Student: The target is an FHA domain-containing protein from Chlorellaceae: MTDSDTPQEPALLTLRLTRGPAAGTELVVQAPAQILGRTRVPRQLQIKDPNVSERHAQIAWDGKTWTVRDLGSSNGTTLNGRALERQGDACPLRNGDVIGFGDETEAAAEVLPAPDESQTVEHYIQAEAARLAEKLRARAEQATNKLRREWATHAKGVFT

The starting minibinder is: SKIFSDEDVEAVLLHGDRLVKRALYIYDNYGKNNSFGELTKEKIEEMVEKKVIELLEIIKKSNQ

A model of the two together, with the target as the first chain:
């Protein structure tokens, strides 16, 4: 018998809202599918943006990859800047993709491999925590580098 | 001002909840991969809590 007949555990999907009225929010997407929309209802992920439709888009696990599709939204859905067909077919969603919900809200997708049987609980927890720690430190470094560049510009102007 | 906001703290807490859910899934379905003693739900939650605190310390130090 083969392991290929065993259902695969979905990859882990998190959406970080990076632009719009709800920027800073992080949404954890549950398998098999969730709807994203403005309203707070069961089984729906809420985006607090008045320009997002009540039922704006669906993110679903198709057995191999996460997908996104527009559900007939008023203001549209984009994937990496490309407009999706309203009520169109599901499009693959990959790590690092940017989804736009209407004109103001954007989300960055983080897709991580599902745990497998070779992982221990301890290793999984350690690895995921280390990944988030790295992201936090990188954001802090980016902010520090901006200050260093502003200082370098000032110092250059003083000495030329 | 602050590099990280209250929303970043909330994101860390939400990641903690996700870690617990996924760690429990591994435990329930792949328990044979844990070779280093008996785990319980309480121990898993404790392990995740420790990591969440470490992540929150990164935020705290970065905002100083």
């Amino acid at each position: 018998m083969t392991d290929s007949d065993t259902p695969q555990e979905p990859a882990l999907l998190t959406l970080r809202l990076t632009r719009g009225p709800a920027a800073g929010t992080e949404l954890v997407v549950q398998a098999p599918a969730q709807i994203l929309g403005r309203t707070r209802v069961p089984r729906q992920l809420q985006i607090k943006d008045p320009n997002v439709s009540e039922r704006h888009a669906q993110i679903a696990w198709d057995g191999k990859t996460w997908t996104v599709r527009d559900l007939g939204s008023s203001n549209g859905t984009t994937l990496n800047g490309r407009a999706l067909e309203r009520q169109g077919d599901a499009c693959p969603l990959r790590n690092g993709d940017v989804i736009g919900f209407g004109d103001e809200t954007e989300a960055a997708a983080e897709v991580l491999p599902a745990p497998d049987e070779s992982q221990t609980v301890e290793h999984y927890i350690q690895a995921e925590a280390a990944r988030l720690a790295e992201k936090l430190r990188a954001r802090a470094e980016q902010a520090t580098n901006k200050l260093r560049r502003e200082w370098a510009t000032h110092a250059k102007g003083v000495f030329t | 001002s602050k590099i990280f906001s209250d929303e970043d703290v909330e994101a860390v807490l939400l990641h903690g909840d996700r870690l617990v859910k996924r760690a429990l899934y591994i435990y329930d379905n792949y328990g044979k991969n844990n070779s280093f003693g008996e785990l319980t739900k309480e121990k898993i939650e404790e392990m995740v809590e420790k990591k969440v605190i470490e992540l929150l310390e990164i935020i705290k130090k970065s905002n100083q």

Where do they meet?

Tutor: The binder's two helices lie against a target helix running through V121, Y124, I125, L132 and L136. Its first helix also reaches the target's E9 loop and strand residues L12, T14, E26 and V28. All structures and binding effects here are computed rather than measured. Each mutant is made from, and compared with, the template, meaning the best design so far.

Student: What does S35Y do? This binder loop serine has no steady target contact.

Tutor: Predicted affinity decreases. The tyrosine finds no partner, while binder Y25 and Y30 lose target E9 and E117. Its bulk may disturb the loop.

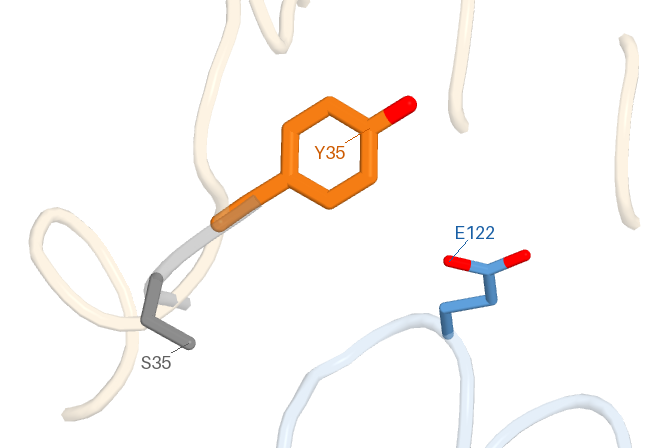
S35Y near target E122, with the old side chain gray, the new one orange and the target blue. Throughout, dashed lines are the polar contacts of just the one model drawn; the text counts only contacts that most of the models share.

Student: And F4H? The loop phenylalanine rests against target L136, R139 and A140.

Tutor: It is predicted to impair binding. Histidine only grazes R139, and binder I3 loses target A140 and A143. This patch probably prefers a nonpolar ring.

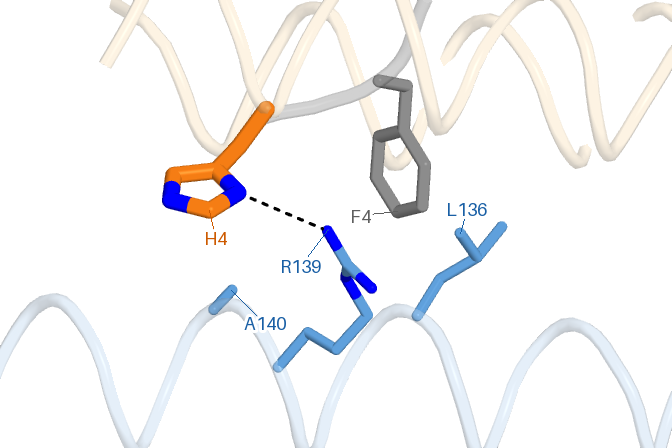
F4H beside target L136, R139 and A140.

Student: What about D8M with L55I? D8 forms a salt bridge with target R139, and L55 meets target L132, A133 and L136.

Tutor: The pair comes out behind in the prediction. The binder cannot be placed reliably, so contacts cannot tell us whether the lost charge or the altered branching matters.

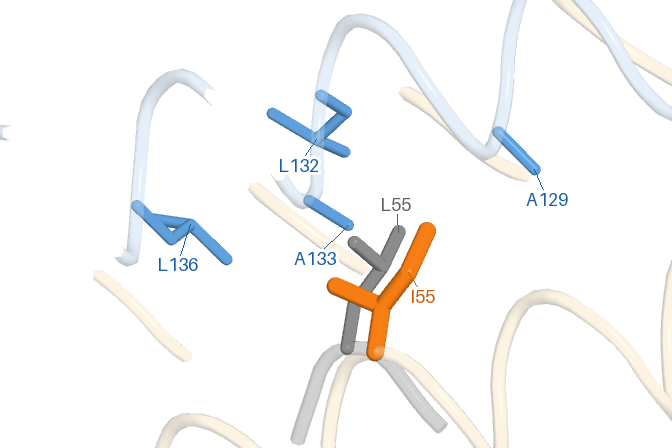
L55I among target A129, L132, A133 and L136.

Student: L14W and L39V? L14, in the first helix, skims target E26, while loop residue L39 leans on target V121.

Tutor: Together they are predicted to diminish binding. W14 only brushes target R16 and E110, and V39 leaves V121 for a faint touch on E122. Binder K21 gains a salt bridge to E26, but that apparently cannot offset the lost packing.

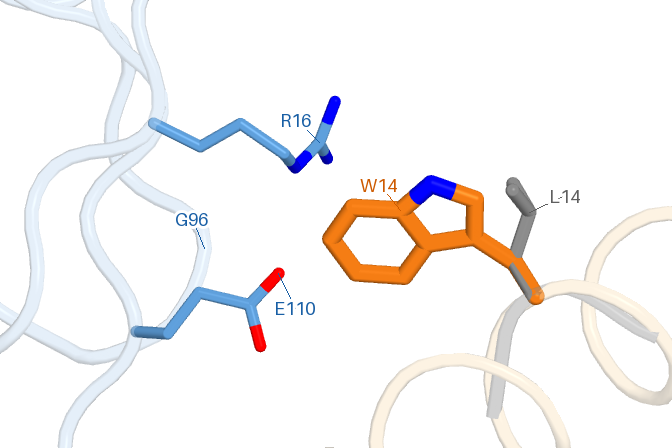
L14W near target R16, G96 and E110.

Student: How about I44E with K51Q, in the second helix? I44 covers target V121, while K51 hydrogen-bonds to target Q126 and touches A129.

Tutor: Predicted affinity decreases sharply, and no dependable arrangement emerges. A charge against nonpolar V121 could be costly, but neither substitution is isolated.

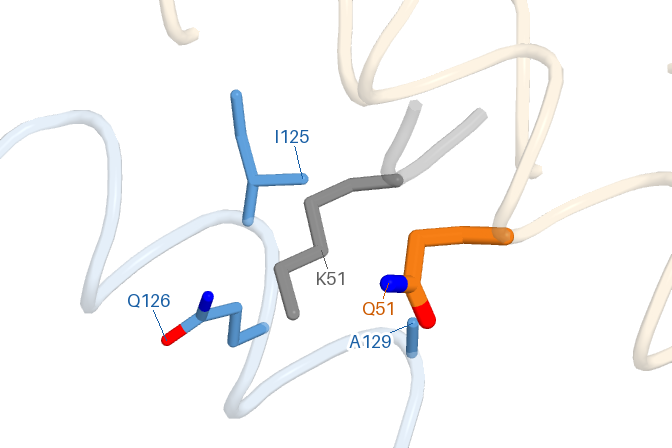
K51Q beside target I125, Q126 and A129.

Student: And Y27N, where the first-helix tyrosine only grazes target V121?

Tutor: Predicted binding is about unchanged, so the template stays. Asparagine grazes V121 too, suggesting the ring adds little.

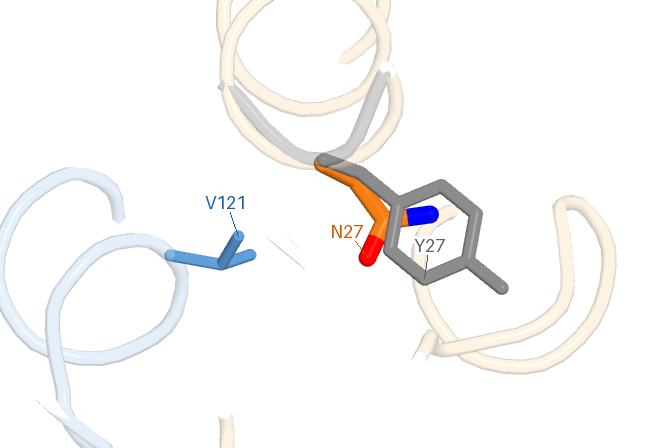
Y27N near target V121.

Student: What of F4V with I44M? That changes the ring on target L136, R139 and A140, and the isoleucine on target V121.

Tutor: This mutant comes out far behind in the prediction, with no trustworthy placement. Valine may be too small to replace the ring, though methionine could also contribute.

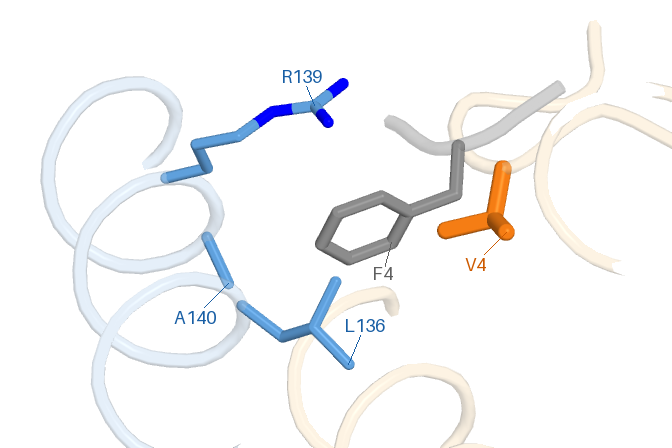
F4V overlaid on the template's pose, with target L136, R139 and A140.

Student: And F4Y with R22W? Away from F4's patch, first-helix R22 forms a salt bridge with target E9, hydrogen-bonds to the P10 backbone and lies against L12 and Y124.

Tutor: They are predicted to impair binding severely, and the binder's position is uncertain. Tryptophan cannot supply that salt bridge, a plausible cost, but the added hydroxyl at position 4 may matter too.

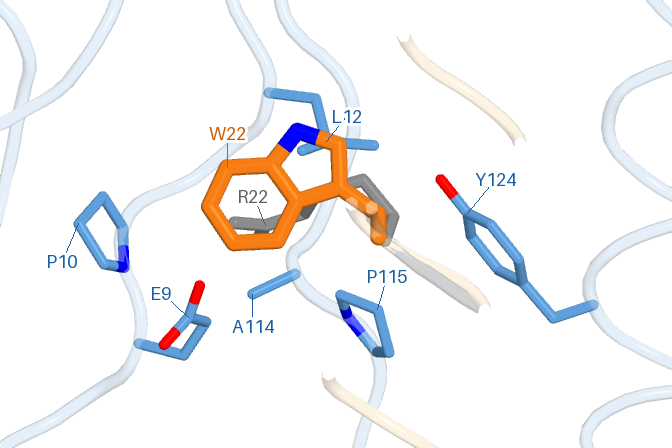
R22W overlaid on the template's pose, with target E9, P10, L12 and Y124.

Student: E7S? This glutamate, early in the first helix, has no steady target partner.

Tutor: Predicted affinity increases, and this mutant becomes the template. Serine has no steady partner either, so the contacts leave the gain unexplained.

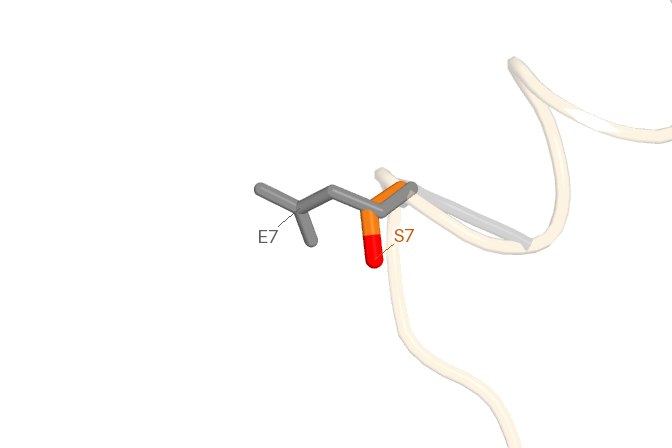
E7S, with no target residue close enough to draw.

Student: What about H15Q with I26F, both in the first helix? H15 hydrogen-bonds to target E26 and touches V28 and L132. Binder I26 nestles among target P115, Q119, T120, V121 and Y124.

Tutor: They come out behind in the prediction. Q15 keeps only L132, while F26 reaches target L12 but loses Q119, T120 and V121. Either the missing hydrogen bond or the ring's different fit could be responsible.

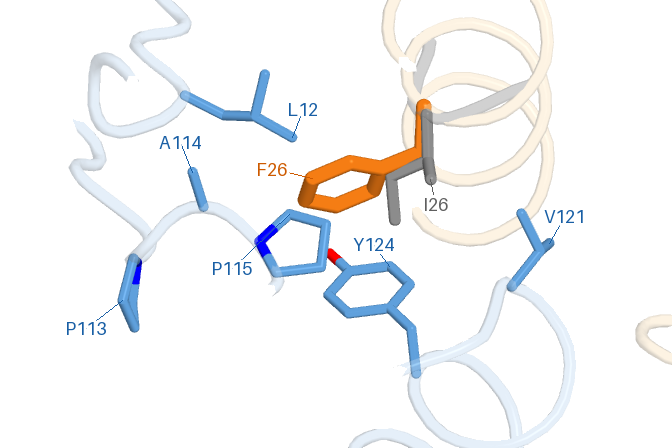
I26F among target L12, P115, V121 and Y124.

Student: A11T with N33S? Helical A11 skims target V28, and loop residue N33 skims target E117, Q119 and T120.

Tutor: The pair is predicted to boost binding, and both enter the template. T11 settles against target E26, while S33 only brushes target T120 and E122. Threonine's added packing may help, but the substitutions are not separated.

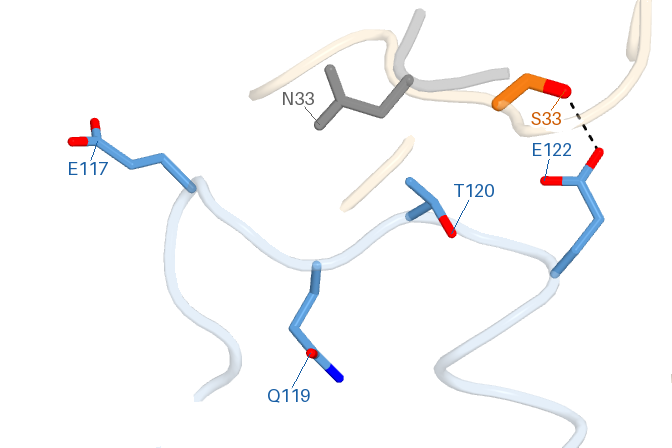
N33S near target E117, Q119, T120 and E122.

Student: And L14Y with Y25L, along the first helix? L14 now rests on target V28, and Y25 on target E9 and P115.

Tutor: Predicted affinity decreases greatly. The binder shifts, leaving Y14 scarcely touching target R16 and L25 against target T14 and V28. Binder H15 loses its hydrogen bond to target E26. The original pair may help keep this helix aligned.

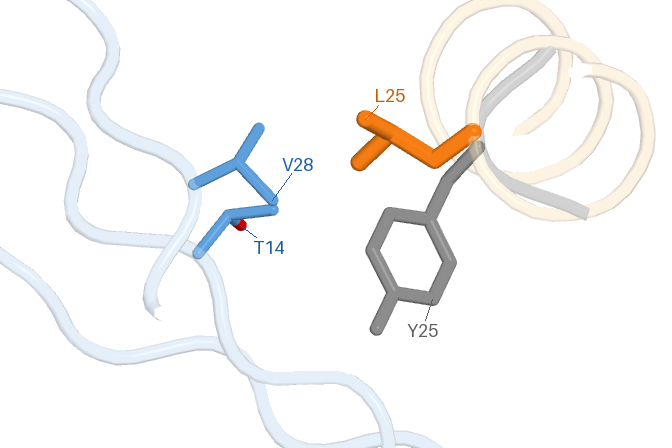
Y25L with target T14 and V28.

Student: What about I3F with S33N, restoring that asparagine? Loop residue I3 contacts target A140 and A143, and S33 lightly touches target T120 and E122.

Tutor: The prediction is roughly level, so neither is kept. F3 trades A140 for target L147, and N33 has no steady contact. One nonpolar contact may simply replace another.

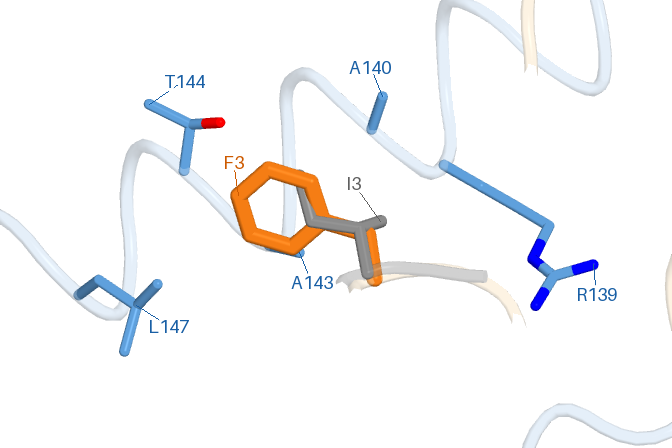
I3F near target A140, A143 and L147.

Student: A23I with K32Y? A23, in the first helix, sits against target I125, while loop residue K32 has no steady partner.

Tutor: These are predicted to diminish binding substantially. I23 touches target V121, Y124 and I125, and Y32 grazes target E117, but the binder moves and its H15 loses target E26 and V28. The larger side chain at 23 may wedge the helix out of position.

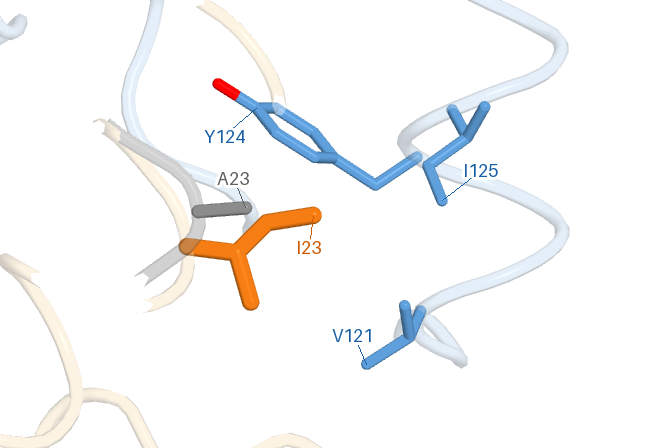
A23I against target V121, Y124 and I125.

Student: And R18N with R22N? R18 hydrogen-bonds to target T14 and the backbone of L13 and V29. R22 holds target E9 and the P10 backbone, and lies along L12, A114, P115 and Y124.

Tutor: This mutant falls far behind in the prediction. N18 hydrogen-bonds to target E110 and N22 to target Y124, but the arginines' backbone bonds and salt bridge vanish. Asparagine probably lacks the necessary reach and charge.

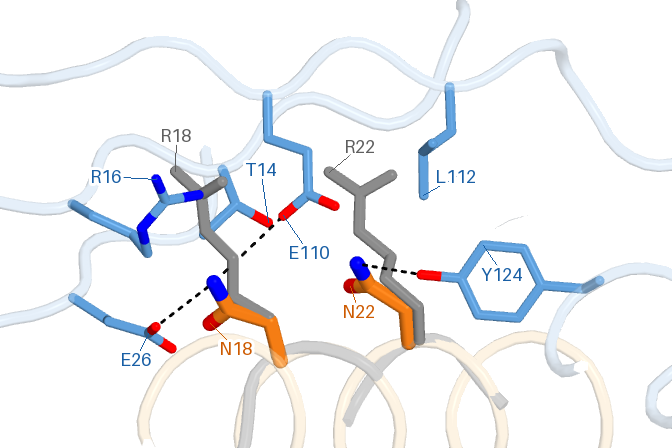
R18N and R22N with target T14, E110 and Y124.

Student: What about S7D with M47W? S7 has no steady contact, and M47, in the second helix, lies on target E122 and I125.

Tutor: They are predicted to improve binding, and both are carried forward. D7 forms a salt bridge with target K48, while W47 keeps methionine's contacts and adds target Q126. The charge pairing, the broader ring or both could explain it.

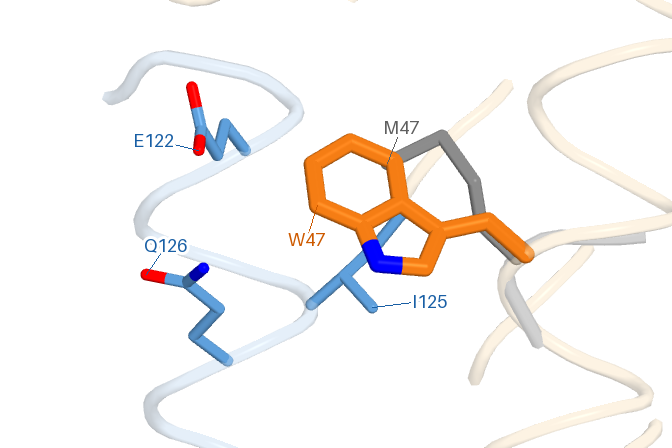
M47W against target E122, I125 and Q126.

Student: Which design is best overall?

Tutor: The one carrying E7D, A11T, N33S and M47W, which comes out far ahead of the start in the prediction: SKIFSDDDVETVLLHGDRLVKRALYIYDNYGKSNSFGELTKEKIEEWVEKKVIELLEIIKKSNQ

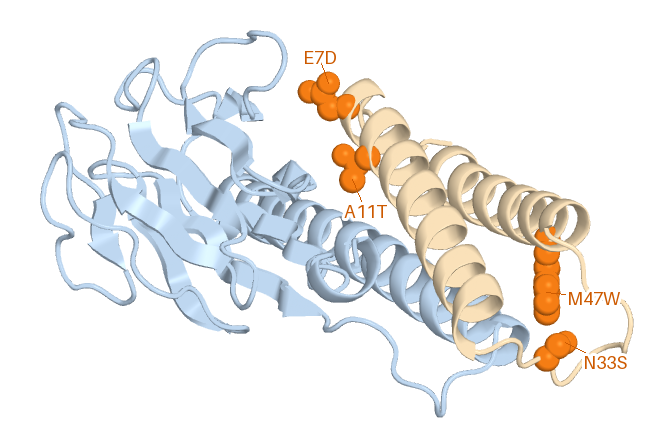
The final complex, with the target pale blue, the binder pale orange and side chains that differ from the start as orange spheres.

Student: So what does this target want from a binder?

Tutor: The predictions favor nonpolar cover along the target helix: binder F4, L55, I58 and I59 around target L136, and binder L19, A23, I26, L39, I44 and W47 around target V121, Y124 and I125. Toward the target's strands and E9 loop, they favor long arginines at binder 18 and 22 and a hydrogen-bonding H15, flanked by L14 and Y25. Aspartates at binder 7 and 8 complement target K48 and R139.

They disfavor histidine at binder 4 and tyrosine at 35. Less certainly, because these substitutions come in pairs, they argue against shortening the arginines, adding bulk at 23 or 26, or placing a charge at 44.